# Mutating a minibinder against DNA-deoxyinosine glycosylase

The target was DNA-deoxyinosine glycosylase from Methanomicrobiales.

Target sequence: MSGLPPVVGPSPIILVLGSFPSVVSLRAQEYYGNPRNGFWRVMEALFGVPADRPYPERLEGLKAAGVALWDVVGACTRDGSSDASIREVAANDIPGFLDRHPTVSVVALNGRTAEHWLRRVHPAVWNRPGVQVLVLPSTSPANARLTIEEKIEAWRAVVGTGEKV

Starting design: RRRRRRRRRRLRRIRILRVSEGDHDIYMALEEYEDDDGDTYYEIYFSDPDDGSPMDTDDFTDLDDALEELDYLFSIIELLVRQQ

Here is the predicted structure of the unmutated complex.
């Protein structure tokens, strides 16, 4: 079993990257499935995607808002069996994703762990023309330095200073 | 509260792991916290190898889930370091 596939609609503007697929996310096959994670509340505040809807509806809302999801690193078991042991890891092909989706103009790094590993495995993304890389406060509840309201305010940078309705 | 408006306190550090990356180390820690309501939860942290500042990843309400995630993340980091 590899990591979660990217979530992407036809015209992505923003690629949100976490660092690694968590065991919880792999089991649920859902991005940000921990109910204490603020990600979906941030997405609701920024894009109007109701956080209390079923996951498939939340994904369709994100895609319609031009938000794609992935992780910096993918992991897989050796033969794809039910064994939870990790045998191989690989950086996800973020440069290839950006080549295939040239409408993306923002890469939003969800936390410093995502920043750390993107810089190590794909340093060239940081200087890629047409793409702005933003390091944002982690939506993880472990980021207790910020309230949810402060996280929402910081994440507004992904839409810039442009008008939002 | 003092410099940061924290509404929790650390109870203990349950486990510390280390991965060597060239001339420096990545430290991972599993820590136990209590929130304002008295509920216990667990967090996994990485130390930034360049400046030592913590890089958090997630929290958990179940210790066994946190330990499973820690072992998983440790395996990922070891493989990434070995492959570079």
């Amino acid at each position: 079993m590899s990591g979660l596939p990217p979530v992407v609609g036809p015209s992505p503007i923003i690629l949100v990257l976490g660092s690694f697929p968590s065991v919880v996310s792999l089991r649920a096959q859902e991005y940000y499935g921990n109910p204490r994670n603020g990600f979906w509340r941030v997405m609701e505040a920024l894009f109007g995607v109701p956080a209390d809807r079923p996951y498939p509806e939340r994904l369709e809302g994100l895609k319609a808002a031009g938000v794609a999801l992935w992780d910096v690193v993918g992991a897989c078991t050796r033969d794809g069996s039910s064994d939870a042991s990790i045998r191989e890891v690989a950086a996800n092909d973020i440069p290839g994703f950006l080549d295939r989706h040239p409408t993306v103009s923002v890469v939003a790094l969800n936390g410093r762990t995502a920043e750390h590993w993107l810089r190590r495995v794909h340093p060239a993304v940081w200087n890629r023309p047409g793409v702005q890389v933003l390091v944002l406060p982690s939506t993880s509840p472990a980021n207790a330095r910020l309230t949810i309201e402060e996280k929402i305010e910081a994440w507004r940078a992904v839409v810039g200073t442009g008008e939002k309705v | 509260r003092r410099r940061r408006r924290r509404r929790r306190r650390r109870l203990r550090r349950i486990r510390i792991l280390r991965v060597s990356e060239g001339d420096h180390d990545i430290y991972m820690a599993l820590e136990e916290y209590e929130d304002d309501d008295g509920d216990t939860y667990y967090e996994i942290y990485f130390s930034d190898p360049d400046d030592g500042s913590p890089m958090d990843t997630d929290d958990f309400t179940d210790l066994d889930d946190a330990l499973e995630e820690l072992d998983y993340l440790f395996s990922i980091i070891e493989l990434l370091v070995r492959q570079q």

All structures and changes in binding described here were computed, and none was checked by experiment.

## E68R, Y72D and L80R

All three mutations fell on the binder's helix. Glu68 had formed a salt bridge with the target's Arg27, Tyr72 had covered the target's Pro21–Val23 and Ile86, and Leu80 had sat against the target's Phe20, Val73, Val89 and Trp117.

The mutant was predicted to bind far worse and could not be placed reliably on the target. Charges on largely nonpolar surfaces, and one arginine facing another, were all plausible causes.

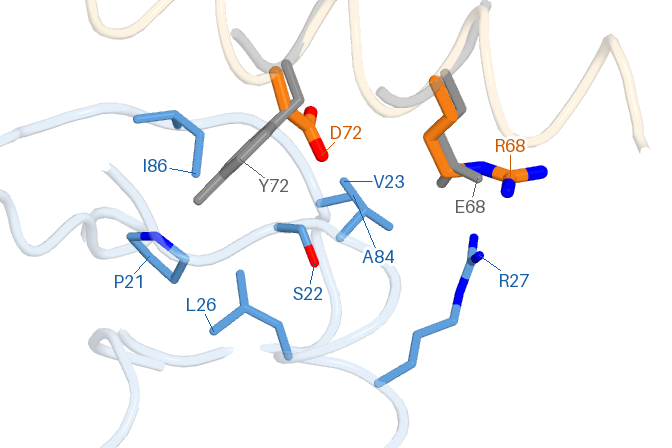
Y72D and E68R, laid onto the earlier pose near the target's Pro21, Val23, Arg27 and Ile86, with old side chains gray, new ones orange and target residues blue. The close-ups each come from a single predicted structure, whose polar contacts are dashed; only those that persist from model to model count as bonds in the text.

## F46W, E69P and L80F

Binder Phe46 had touched the target's Phe20 and Thr113, and binder Glu69 had hydrogen-bonded to the backbone of target Val23. Binder Leu80 had occupied the hydrophobic patch around target Phe20 and Trp117.

A large predicted loss followed, with no trustworthy pose. Proline may have disrupted the helix, and the larger side chains may not have fitted.

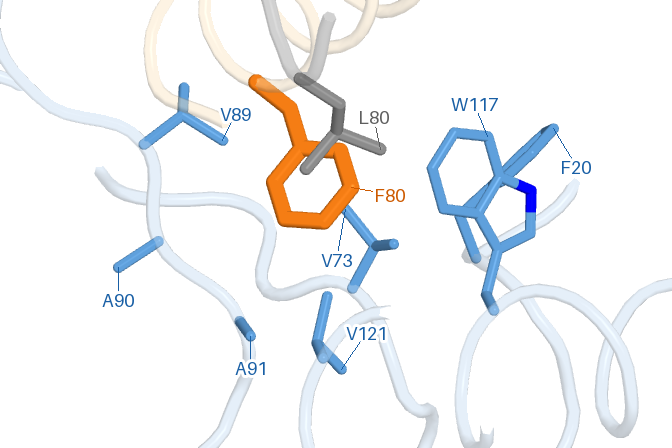
L80F beside the target's Phe20, Val73, Val89 and Trp117.

## F46Y, F60Q and L80F

Binder Phe46 and Leu80, both neighbors of target Phe20, were changed along with binder Phe60, which had only grazed target Val24.

This mutant ranked far lower, and its position on the target was uncertain. It contained no new proline, which strengthened the suspicion of crowding at 46 or 80, though losing Phe60 could also have weakened the fold.

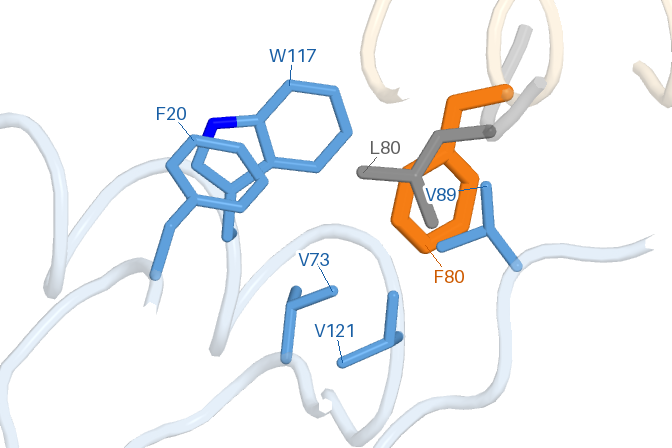
L80F among the target's Phe20, Val89, Trp117 and Val121.

## F46M, T57I and L79K

In the binder's sheet, Phe46 had met target Phe20 and Thr113, while Thr57 had made a backbone hydrogen bond to target Ser140. On the helix, Leu79 had lain along the target's Ile86–Val89.

The mutant was predicted to bind better and became the working design. Met46 reached the target's His116 and Trp117, Ile57 kept the backbone bond, and Lys79 touched target Val89. Binder Pro54 gained a backbone bond to target Arg112. Flexible methionine may have fitted better than a ring, and lysine may have suited the nearby target Glu88, but neither was tested alone.

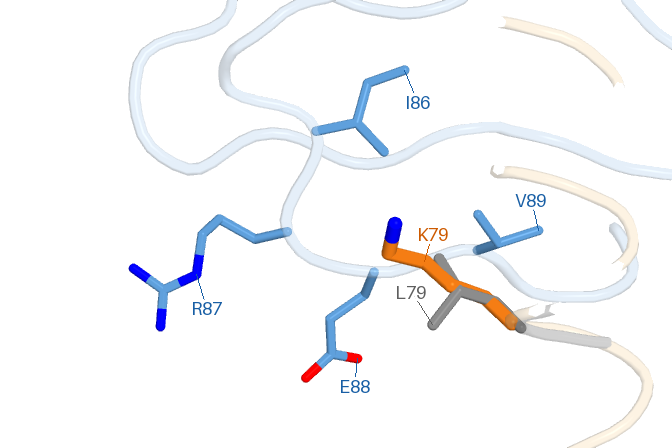
L79K alongside the target's Ile86, Arg87, Glu88 and Val89.

## R4L, D59A and V81I

Binder Asp59 had paired with target Arg36 and rested on target Pro141 and Ala142. Binder Arg4 and Val81 had made no lasting contact.

The mutations were predicted to improve binding, and all three were carried forward. Ala59 gave up the salt bridge but kept the packing and bonded through its backbone to target Asn34. Ile81 brushed target Trp117, and Leu4 stayed clear. The salt bridge appeared dispensable, although the contacts did not clearly explain the gain.

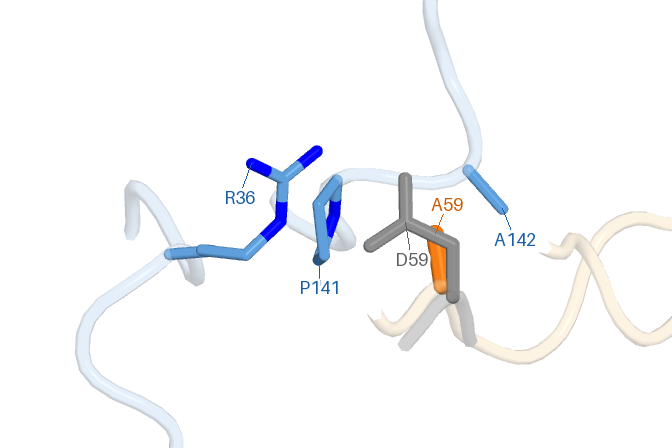
D59A near the target's Arg36, Pro141 and Ala142.

## D48L and K79R

Binder Asp48 had formed a salt bridge with target Arg112. Binder Lys79 had touched target Ile86 and Val89, hydrogen-bonding to the backbone of the former.

The mutant ranked lower than the working design. Arg79 reproduced the lysine's contacts, whereas Leu48 traded the salt bridge for contact with target His116. Leaving target Arg112 without its acidic partner seemed the likelier cost.

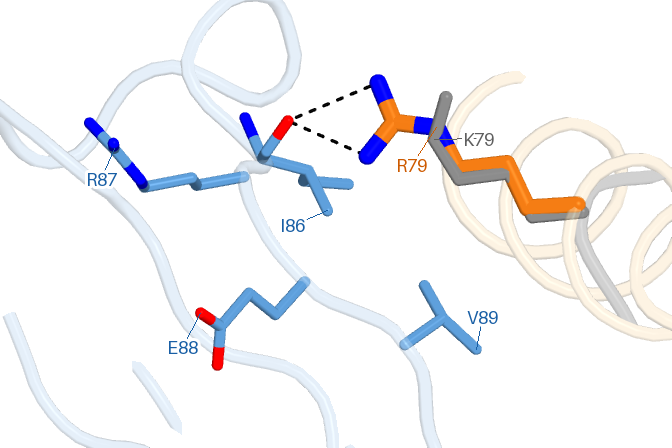
K79R beside the target's Ile86, Glu88 and Val89.

## M55N, I76M and Q83Y

Binder Met55 had lain across the target's Arg112, Thr113 and His116, and binder Ile76 against the target's Phe20, Ala75 and Val89. Binder Gln83 had hydrogen-bonded to that valine's backbone.

By the model, this mutant was less likely to bind. Met76 kept the same partners, but Asn55 made only glancing contact and Tyr83 none that persisted. Binder Ser53 and Pro54 also lost their bonds to target Arg112. The changes at 55 and 83 therefore looked more responsible.

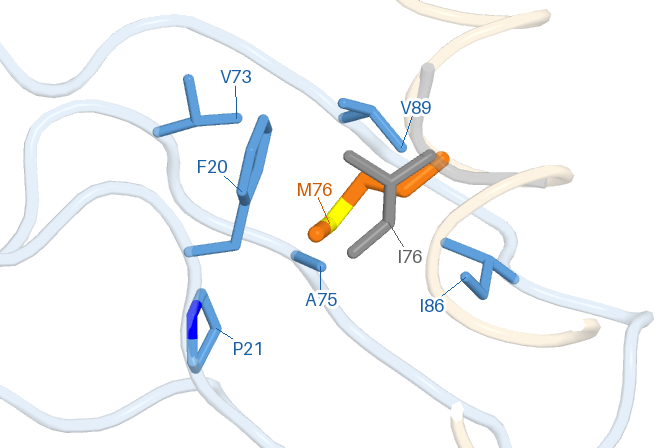
I76M among the target's Phe20, Ala75, Ile86 and Val89.

## R8W and E68R

Binder Arg8 had touched target Ala144, while binder Glu68 had rested on target Val23 and paired with target Arg27.

The pair was predicted to impair binding. Trp8 found no stable partner, and Arg68 put a positive charge close to target Arg27, probably turning attraction into repulsion.

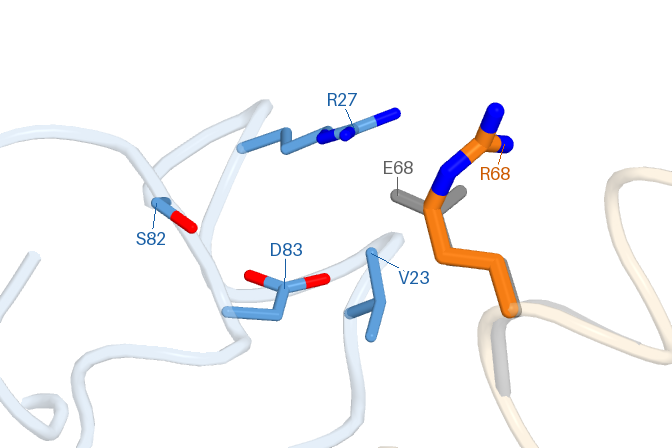
E68R near the target's Val23 and Arg27.

## A59T and L80Y

Binder Ala59 had contacted the target's Asn34, Pro141 and Ala142, and binder Leu80 the target's Phe20, Val73, Val89 and Trp117.

The predicted loss was large. Tyr80 reached target Val121 but left Phe20 and Val73, suggesting that a ring could not settle where leucine had. Thr59 kept only target Ala142, and both it and binder Asp58 lacked the earlier bonds to target Asn34, so branching at 59 may also have hurt.

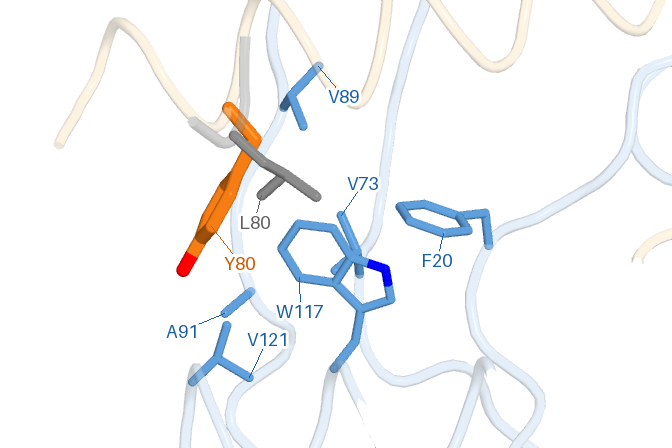
L80Y beside the target's Phe20, Val73, Trp117 and Val121.

## D51S, E68I and I77A

Binder Asp51 had skimmed target Arg112, binder Glu68 had paired with target Arg27, and binder Ile77 had touched target Phe20 and Trp117.

This mutant was predicted to bind worse. Ser51 gained a backbone bond to target Arg112, but binder Asp48 lost its salt bridge there. Ile68 kept only target Val23, and Ala77 only target Trp117. Lost charge pairing and thinner hydrophobic packing probably outweighed the new bond.

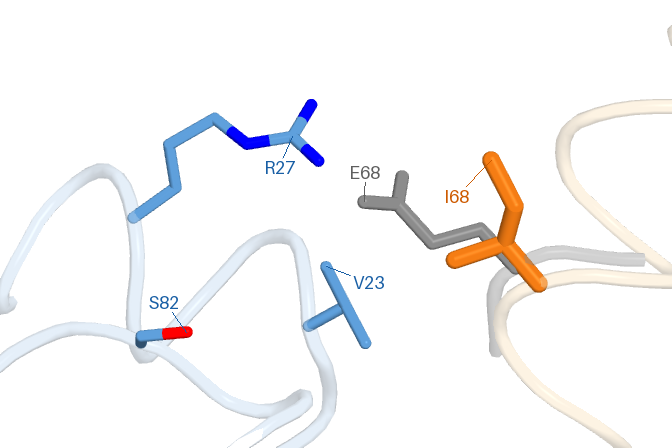
E68I next to the target's Val23 and Arg27.

## I26V, A59E and Y72W

Binder Ile26 had no persistent contact in the working design, and Ala59 had sat on target Pro141 and Ala142. Binder Tyr72 had spread over the target's Pro21–Val23, Leu26, Thr77 and Ile86.

Predicted binding was about unchanged, and the mutations were not kept. Glu59 restored a salt bridge to target Arg36, Trp72 covered a similar surface plus target Ala75, and Val26 stayed clear. Unless opposing effects cancelled, neither the charge nor the larger ring added much.

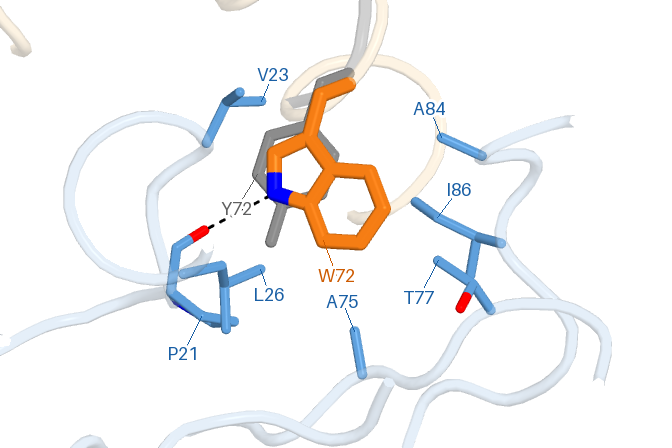
Y72W near the target's Pro21, Val23, Leu26, Ala75 and Ile86.

## Y72V and I76M

These mutations lay a helical turn apart on the binder. Tyr72 had made broad contact that included target Ile86 and a hydrogen bond to the backbone of target Pro21. Ile76 had touched target Phe20, Ala75 and Val89.

The mutant ranked higher and replaced the working design. Val72 touched only target Val23, while Met76 added target Ile86 to its partners and binder Leu80 added target Ala90. Removing the ring may have made room for methionine, which had not reached Ile86 when Tyr72 was present.

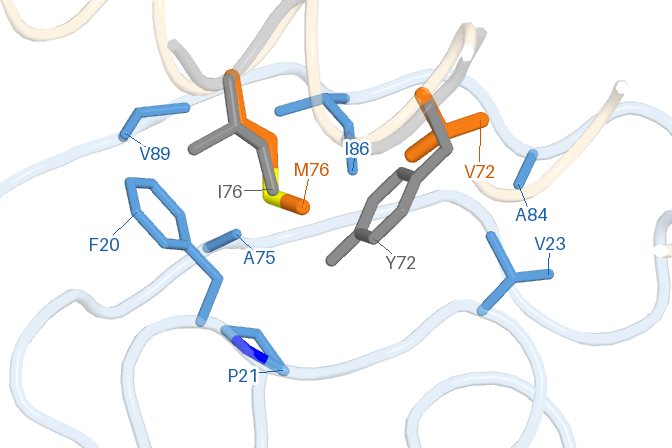
Y72V and I76M with the target's Phe20, Val23, Ala75, Ile86 and Val89.

## R5E, I77S and L80N

Binder Arg5 had only grazed target Arg145. Binder Ile77 and Leu80 had both pressed against target Phe20 and Trp117.

The mutant was predicted to bind far worse. Its pose shifted, Glu5 and Ser77 held no lasting contact, and Asn80 merely brushed target Glu88. Binder Ile26 and Met46 also left target Trp117. Small polar side chains probably could not hold the hydrophobic patch.

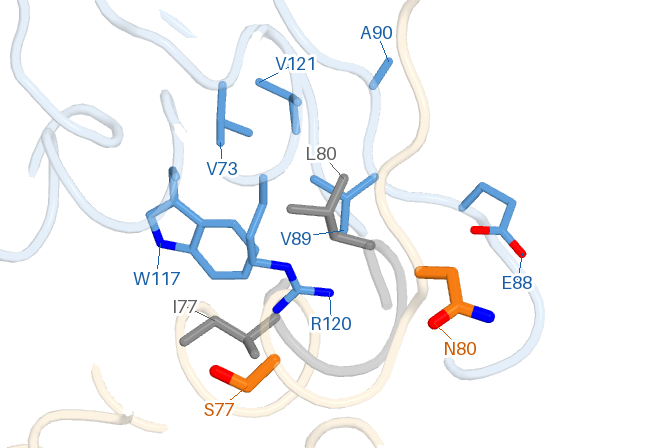
L80N and I77S near the target's Val73, Glu88, Val89 and Trp117.

## E43K, E69L and I81R

Binder Glu43 had touched target Ala142, and binder Ile81 target Trp117. Binder Glu69 had rested on target Ser22 and bonded to the backbone of target Val23.

The result was a predicted loss. Lys43 kept its contact, but Leu69 could not supply the hydrogen bond and Arg81 left the tryptophan. Either change could have loosened the helix's hold.

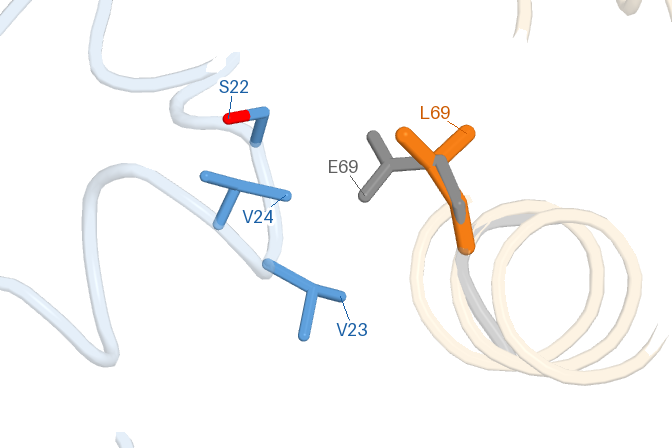
E69L beside the target's Ser22, Val23 and Val24.

## L4V, R8H and D56N

Binder Leu4 had made no stable contact, and binder Arg8 had touched target Ala144. Binder Asp56 had bonded through its backbone to target Thr113, packed against target Ala142 and Asn143, and paired with target Arg145.

By the model, the mutant was far less likely to bind. Val4 and His8 held no contacts, and Asn56 retained only target Ala142, now with a hydrogen bond to its backbone. Asparagine is nearly the same shape as aspartate, so the missing charge was a likely cause, though R8H may have contributed.

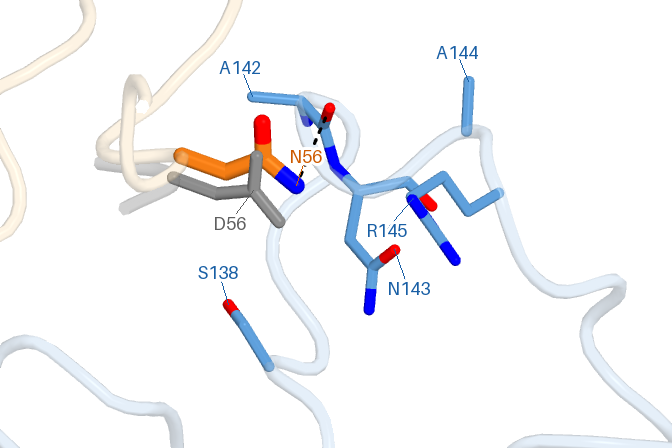
D56N near the target's Ala142, Asn143 and Arg145.

## The final design and what the target wants

The best design carried R4L, F46M, T57I, D59A, Y72V, I76M, L79K and V81I. It had a confidently modelled interface and was predicted to bind far better than the starting design.

Final design: RRRLRRRRRRLRRIRILRVSEGDHDIYMALEEYEDDDGDTYYEIYMSDPDDGSPMDIDAFTDLDDALEELDVLFSMIEKLIRQQ

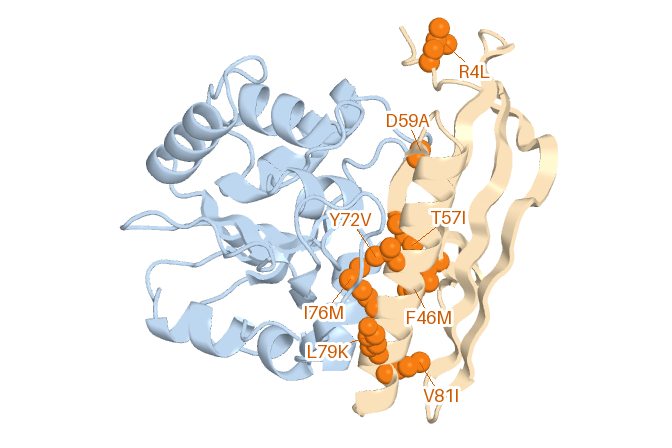
The final complex, with the target pale blue, the binder pale orange and side chains that differ from the start as orange spheres.

The predictions favored nonpolar, nonaromatic side chains on the target's patch around Phe20, Val89 and Trp117: binder Met46, Met76, Ile77, Leu80 and Ile81, with a small Val72 beside Met76. Every mutant that replaced Leu80 ranked far lower, although each carried other mutations too.

They also favored binder acids facing target arginines: Asp48 with Arg112, Asp56 with Arg145 and Glu68 with Arg27. Target Arg36 did not appear to need one, and alanine sufficed at binder position 59. The binder's strand from 53 to 59 supplied hydrogen bonds, largely from its backbone, and packing from Met55. Binder Glu69, Lys79 and Gln83 tied the helix to the target's backbone.

The predictions argued against rings or polar groups at binder position 80, larger rings at 46, shrinking 55 or 77, proline in the helix, and a positive charge facing target Arg27.